# Fitting a nanobody to an SRPBCC family protein

The surface this nanobody covers brings together strands, loops and part of a helix, with a hydrophobic patch bordered by polar and charged side chains. It belongs to an SRPBCC family protein from Gammaproteobacteria. Binding has not been measured: every structure and outcome here is a computational prediction.

Target sequence: MFAAKIERVIDKPIQDVFRLLSDHANYTDYPGVERAELLEEGTNERNGKGALRVIGAGPLEFVERITAFERPFRMDYHIESAKPFHIEHTKGEIKLIQQGSGTKVVWETAGYFTLPILGPLFDRLLQAKIGSAFGGILKGIANK

Starting nanobody: EVQLVESGGGLVQAGGSLRLSCVASGIISKDSITAWYRQPPGNERDWVATIDDTQTQVADSVKGRFTVSRDNAKNTLYLQMNSLEPEDTATYYCWDHQNEIWGQGTLVTVSS

In silico complex, binder last:
């Protein structure tokens, strides 16, 4: 099982941070993200609940559904498919909390690879990379 | 069955104020009515304001003019609108986050 909780305070207004986090098609602005596309629009907001995005990072590609969307405080997502591996994604939550003029971001993810025998190895590999991947995106948002 | 009912809309002169209310009929979790949206005539529905347990936010276009609040004992969501401008003319909807339902809307018309 992989699981991570990443917290970072960004010196930007909460509405700006949420706009950038929910700007699915422009995630290639951040280090390590090589593909980002909005495949289906959300039902209420274009980037909101029901939106389907693809995020490509190195050899990995994730197709993700936005499953909850409460502007500007919360966005949940679910990895519906991944390549080249199969994942059961059990948690994907991003919460924003105003702190003075800045924003605390709490980003949580959990799941596991469903591969026989090698699944726990790939869980450990992804576990090792989650912190730097999410941290890189949040640092990129902070520097915009 | 839960229905959301907005009230408090009407015709007001620019610079005026209105207070909107949103009440749920039926049994509803007290965390579920969280947001105001508005739909200007002929346009898409835009986010206006959100409140959760500890935080509120309003859209930049209404910051300093609109305030969202909630009375959990009455399960009622409010939107205080001050210094109204003609571009605030819209049908205002409250939003139930958990049940994913809209109210029927209340029309606000701001005349110059």
């Amino acid at each position: 099982m992989f699981a991570a909780k990443i917290e970072r305070v960004i010196d930007k207004p909460i509405q700006d941070v949420f706009r950038l986090l929910s700007d699915h098609a422009n995630y290639t602005d951040y280090p390590g993200v090589e593909r980002a596309e909005l495949l289906e629009e959300g039902t209420n907001e274009r980037n909101g609940k029901g939106a389907l995005r693809v995020i490509g990072a190195g050899p990995l590609e994730f197709v993700e559904r936005i499953t909850a969307f409460e502007r500007p405080f919360r966005m949940d997502y679910h990895i519906e498919s991944a390549k080249p591996f199969h994942i059961e994604h059990t948690k994907g939550e991003i919460k924003l909390i105003q702190q003075g003029s800045g924003t605390k971001v709490v980003w949580e993810t959990a799941g596991y690879f469903t591969l026989p025998i090698l699944g726990p190895l790939f869980d450990r590999l992804l576990q090792a990379k989650i912190g730097s991947a999410f941290g890189g995106i949040l640092k990129g948002i902070a520097n915009k | 069955e839960v229905q959301l009912v907005e009230s408090g809309g009407g015709l007001v002169q620019a610079g005026g104020s209105l207070r909107l209310s949103c009440v749920a009929s039926g049994i509803i979790s007290k965390d579920s009515i969280t947001a105001w949206y508005r739909q200007p005539p002929g346009n898409e529905r835009d986010w206006v304001a959100t409140i959760d347990d500890t935080q509120t936010q309003v859209a930049d276009s209404v910051k300093g003019r609109f305030t969202v609040s909630r009375d959990n004992a009455k399960n009622t969501l409010y939107l205080q609108m001050n210094s109204l401008e003609p571009e605030d003319t819209a049908t205002y909807y409250c939003w139930d986050h958990q049940n994913e339902i809209w109210g029927q809307g209340t029309l606000v018309t701001v005349s110059s």

Residues are numbered sequentially along each chain, without an antibody numbering scheme. Target I14, P72, F73 and I97 form the patch, which meets the binder's CDR2 and framework W47. Target Q15, E70 and Q98 offer hydrogen bonds, while target N44, E45 and K49 meet binder W102, Y37 and E100, respectively.

Each round makes one binder mutation in the working design, the best so far, and is judged against it.

## Around target F73 and E70

Round 1. What does Q57S, a shorter polar side chain in CDR2, do?

Result: The modelled interaction gets far weaker. Binder Q57 lies against target I14, P72 and F73 and hydrogen-bonds to Q15 and Q98. Serine probably cannot reach these partners, although the variant has no reliable docking arrangement to confirm this.

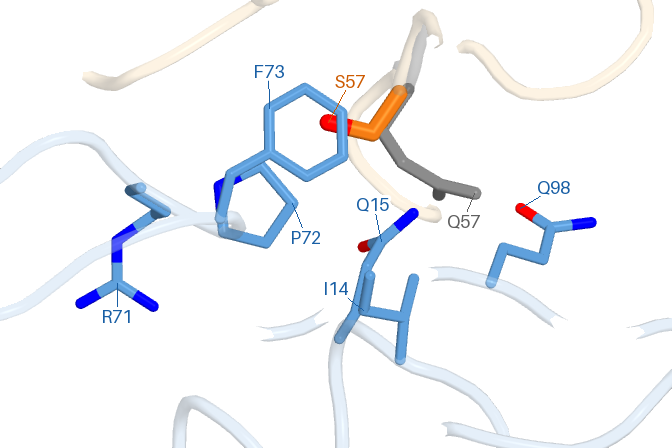
Q57S is overlaid on the earlier pose near target I14, Q15, P72, F73 and Q98, with the old side chain gray, the new one orange and target residues blue. Throughout, dashed lines are the polar contacts of just the one model drawn; only those that persist from model to model count as bonds in the text.

Round 2. How does T34F fare in CDR1?

Result: It is computed to be strongly unfavorable. Binder T34 touches target E70 and hydrogen-bonds to it. Phenylalanine removes the hydroxyl and brings a bulky nonpolar ring toward a carboxylate, either of which could explain why the binder can no longer be placed with confidence.

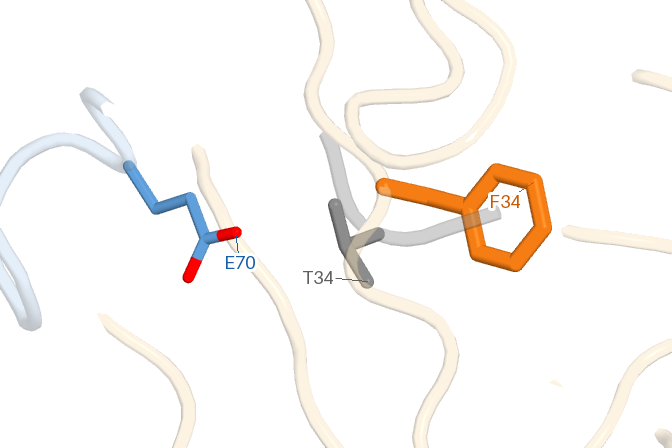
T34F is shown beside target E70.

Round 3. What follows from Q55M in CDR2?

Result: The modelled interface deteriorates sharply. Binder Q55 rests on target F73 and I97 and hydrogen-bonds to the backbone of L96 and Q98. Methionine has similar length but no amide, so the loss of a dependable pose suggests that those bonds matter.

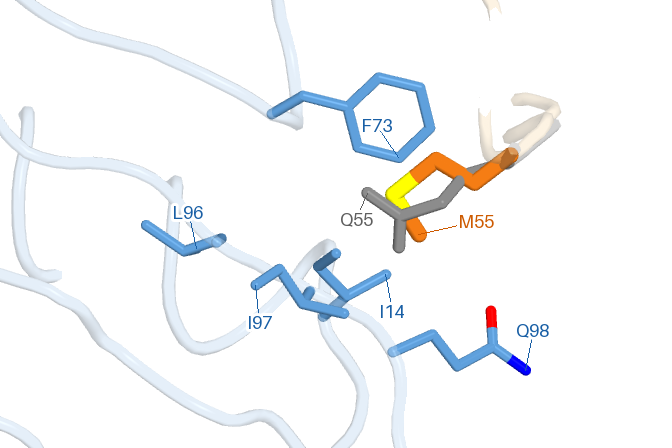
Q55M is overlaid on the earlier pose near target F73, L96, I97 and Q98.

Round 4. What happens when A35P puts proline into CDR1?

Result: The modelled interaction gets weaker. Binder A35 has no consistent target contact, and proline only grazes target E70. Binder I33 gains contact with E70 and binder Y37 bonds to target N44, but binder T34 loses its hydrogen bond to E70. Proline's constrained backbone may disturb its neighbor.

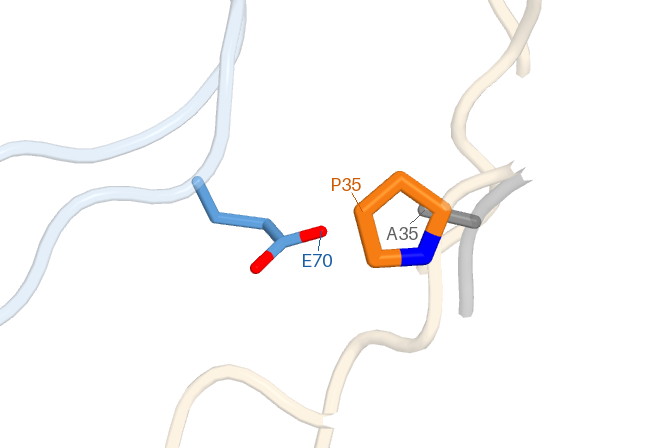
A35P is shown with target E70.

Round 5. What is the effect of T56A in CDR2?

Result: The modelled interface improves, and T56A joins the working design. Both side chains only brush target F73, so the contact changes lie elsewhere. Binder I33 gains packing against target E70 and R74, and binder W95 gains a hydrogen bond to E70.

Meanwhile, binder T34 and Y37 lose their bonds to target E70 and E45, respectively, and binder T50 stops packing against E70. A smaller residue may let the binder settle differently, but this exchange does not clearly explain the gain.

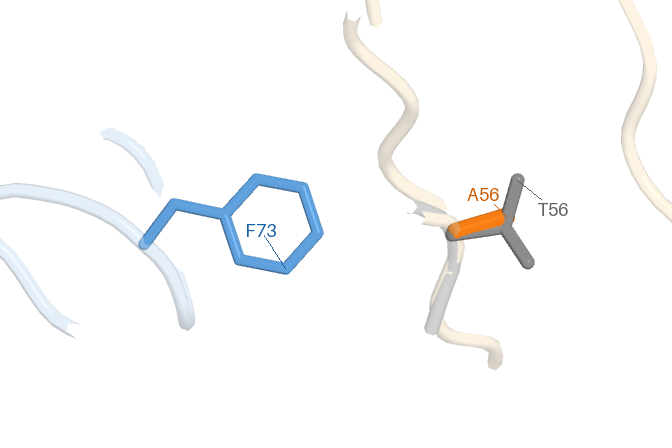
T56A is shown next to target F73.

Round 6. How does the interface respond to I33V in CDR1?

Result: The mutation is computed to be highly unfavorable. In the working design, binder I33 nestles against target E70, F73 and R74, whereas the valine variant has no trustworthy placement. One carbon fewer may leave the side chain too short to span these residues.

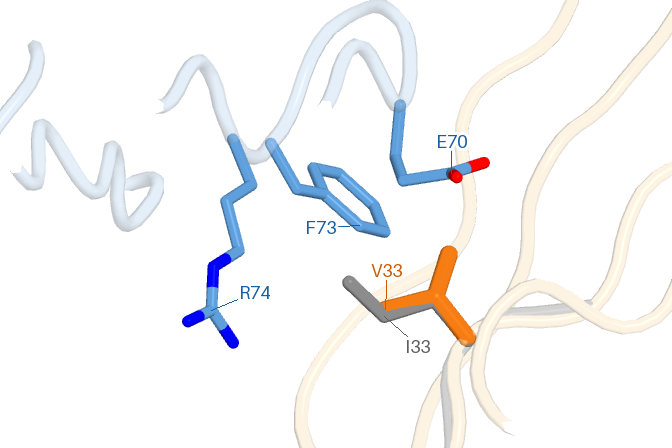
I33V is superimposed on the earlier pose beside target E70, F73 and R74.

Round 7. What does A56V do in CDR2?

Result: The modelled interaction becomes much weaker, so alanine stays. Binder A56 only skims target F73, yet valine leaves the pose uncertain. Valine and threonine both branch at the beta carbon and both fare worse than alanine, suggesting that bulk near the backbone suits this position poorly.

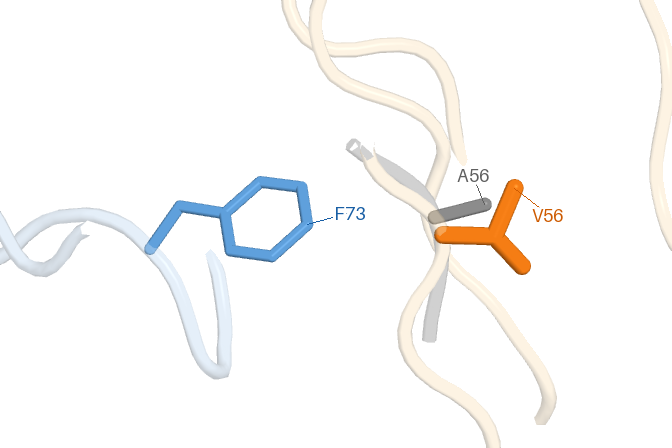
A56V is overlaid on the earlier pose near target F73.

Round 8. What comes of removing a CDR2 charge with D52N?

Result: This mutation is computed to be favorable and is carried forward with T56A. Asparagine lies against target F73, as aspartate does. Binder Y37 now touches target E45 and regains its hydrogen bond there, and the backbone of binder D60 bonds to target Q15. Binder I33 gives up packing with target E70 and R74, and binder W95 loses its bond to E70.

A neutral amide may be easier to seat beside an aromatic ring and near the acidic target E70, while keeping almost the same shape.

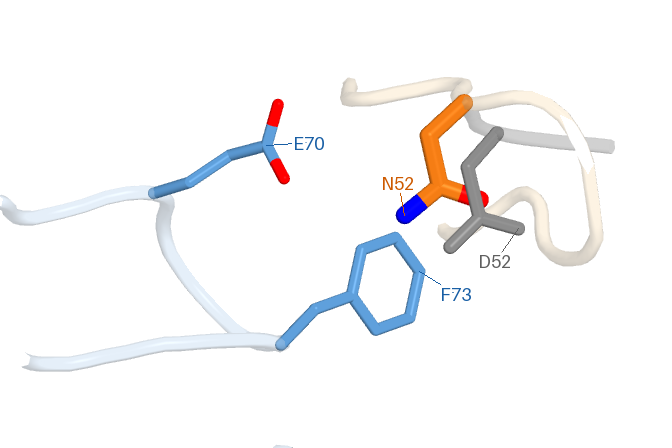
D52N is shown with target E70 and F73.

## CDR3, the target loop and binder position 52

Round 9. How does W95N fare in CDR3?

Result: The modelled interface deteriorates greatly. Binder W95 now makes only glancing contact with target N44, which does not explain why asparagine leaves no convincing pose. The large ring may support the nanobody's own structure.

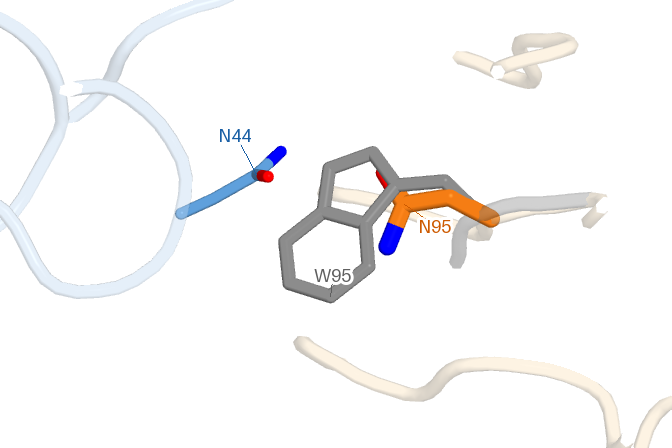
W95N is superimposed on the earlier pose near target N44.

Round 10. Back in CDR2, what does N52M change?

Result: The modelled interaction weakens, and asparagine is retained. Methionine keeps the contact with target F73 and also reaches E70, while binder W95 regains its bond to E70. Added contacts need not help: a nonpolar chain against a carboxylate may displace water without replacing its hydrogen bonds.

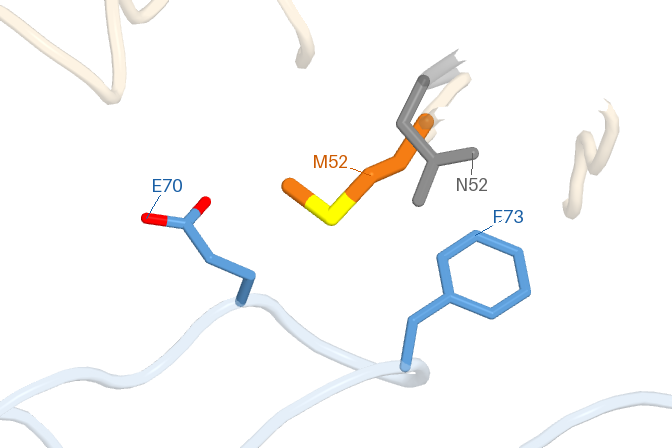
N52M is shown beside target E70 and F73.

Round 11. What happens when E100K reverses a CDR3 charge?

Result: The reversal is computed to be very unfavorable. Binder E100 forms a salt bridge with target K49. Lysine still touches K49, but the bridge is gone, and repulsion plausibly replaces attraction. Elsewhere, binder Y37 gains a hydrogen bond to target N44, and binder D60 loses its backbone bond to target Q15.

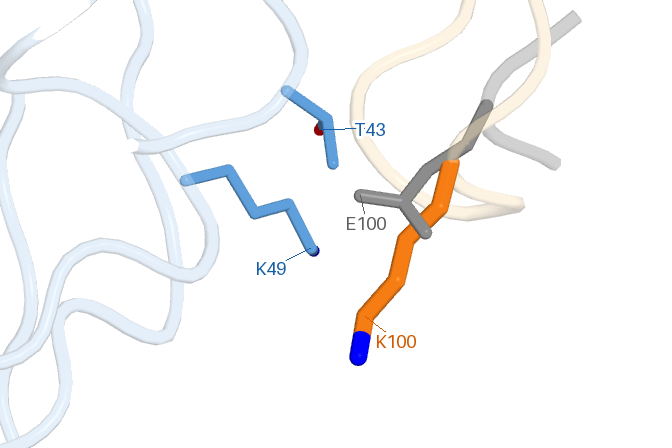
E100K is shown with target T43 and K49.

## CDR2 across the hydrophobic patch

Round 12. What does exchanging a hydroxyl for an amide through T50N do?

Result: A much weaker modelled interaction follows. Binder T50 fits against target E70 and F73 and hydrogen-bonds to the backbone of R71. Asparagine can also donate hydrogen bonds, but it yields no reliable pose, perhaps because its polar group sits farther out and it lacks threonine's methyl.

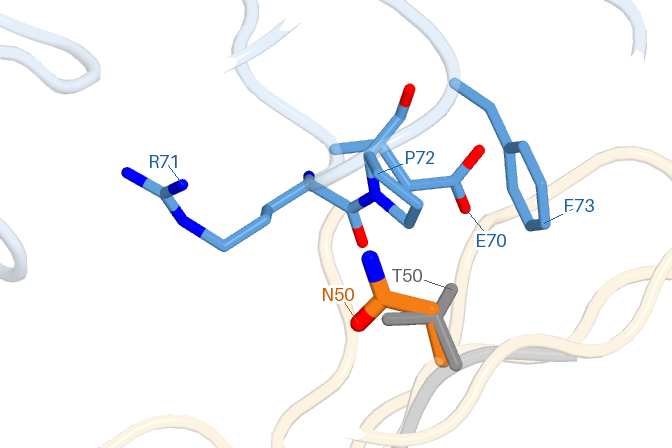
T50N is overlaid on the earlier pose by target E70, R71, P72 and F73.

Round 13. What is the effect of shortening an amide side chain with Q55N?

Result: The modelled interface deteriorates severely. Binder Q55 reaches along target F73 and I97 to the backbone of L96 and Q98; with asparagine, the binder's placement is unresolved. Together with Q55M, this suggests that the position needs both the amide and its reach.

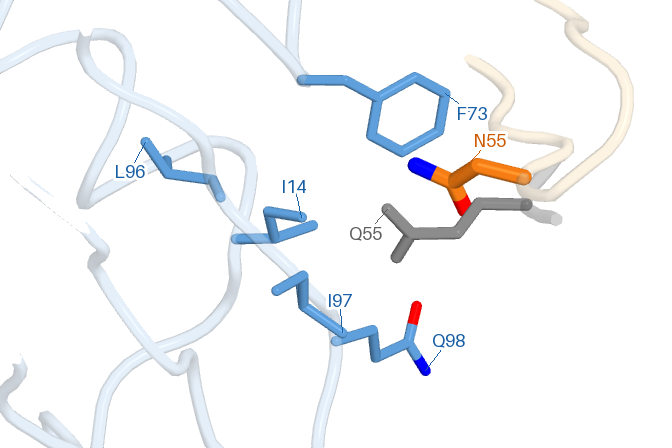
Q55N is superimposed on the earlier pose near target F73, L96, I97 and Q98.

Round 14. How does the patch receive a large aromatic ring from Q57W?

Result: The modelled interaction gets far weaker. Binder Q57 combines packing against target I14, P72 and F73 with bonds to Q15 and Q98, and no dependable arrangement emerges with tryptophan. The ring is probably too bulky and cannot reproduce the amide's bonding. Both a smaller and a larger residue thus trail glutamine.

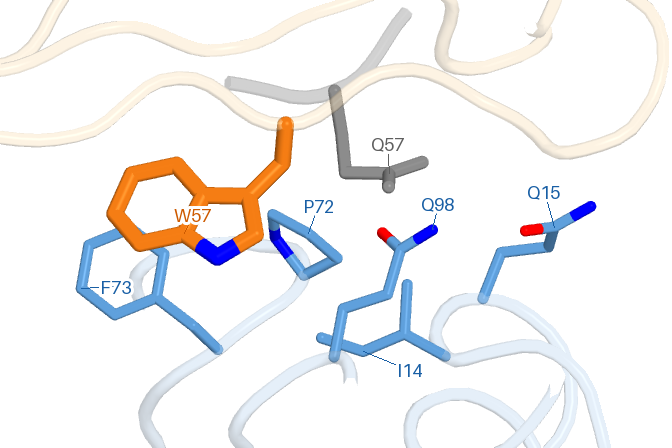
Q57W is shown among target I14, Q15, P72, F73 and Q98.

Round 15. What does T50Y do by carrying the hydroxyl on a ring?

Result: It is computed to be strongly unfavorable. Binder T50 sits against target E70 and F73 while bonding to the R71 backbone, and the tyrosine variant cannot be placed confidently. Its hydroxyl would probably overshoot that partner. As with T50N, polarity alone seems insufficient without threonine's compact shape.

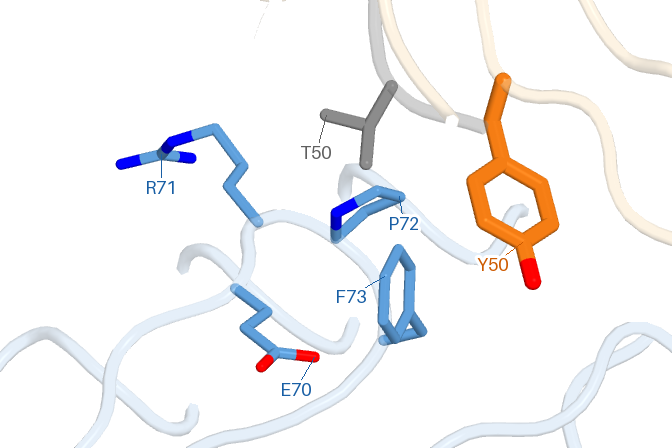
T50Y is shown with target E70, R71, P72 and F73.

## The whole interface

The best design is T56A+D52N. Its modelled interface is greatly improved over the start and is predicted with moderate confidence.

Final nanobody: EVQLVESGGGLVQAGGSLRLSCVASGIISKDSITAWYRQPPGNERDWVATINDTQAQVADSVKGRFTVSRDNAKNTLYLQMNSLEPEDTATYYCWDHQNEIWGQGTLVTVSS

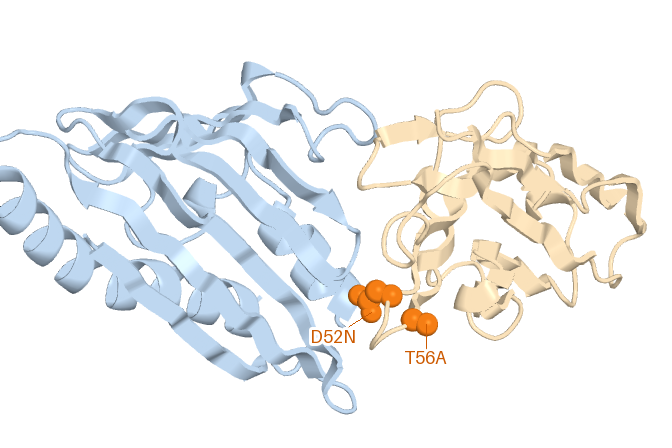
The final complex shows the target in pale blue and the binder in pale orange, with the T56A+D52N side chains as orange spheres.

The predictions favor a binder that covers the patch around target P72 and F73 while making hydrogen bonds at its edges. Binder T50, Q55 and Q57 each do both jobs, with compact threonine at the first position and long amides at the other two. Nearby, the preferred binder residues are neutral asparagine at 52, small alanine at 56, isoleucine at 33 and threonine at 34, which bonds to target E70.

At the target loop, the predictions favor an acidic binder residue at 100 opposite target K49, and keeping binder W95 despite its slight contact. Framework Y37, W47 and W102 also contact the target, though no alternatives are tested there.

The computed results argue against bulky rings at binder 34, 50 and 57, proline at 35, methionine at 52, beta branching at 56, a positive charge at 100, and shortening either CDR2 glutamine or removing its amide.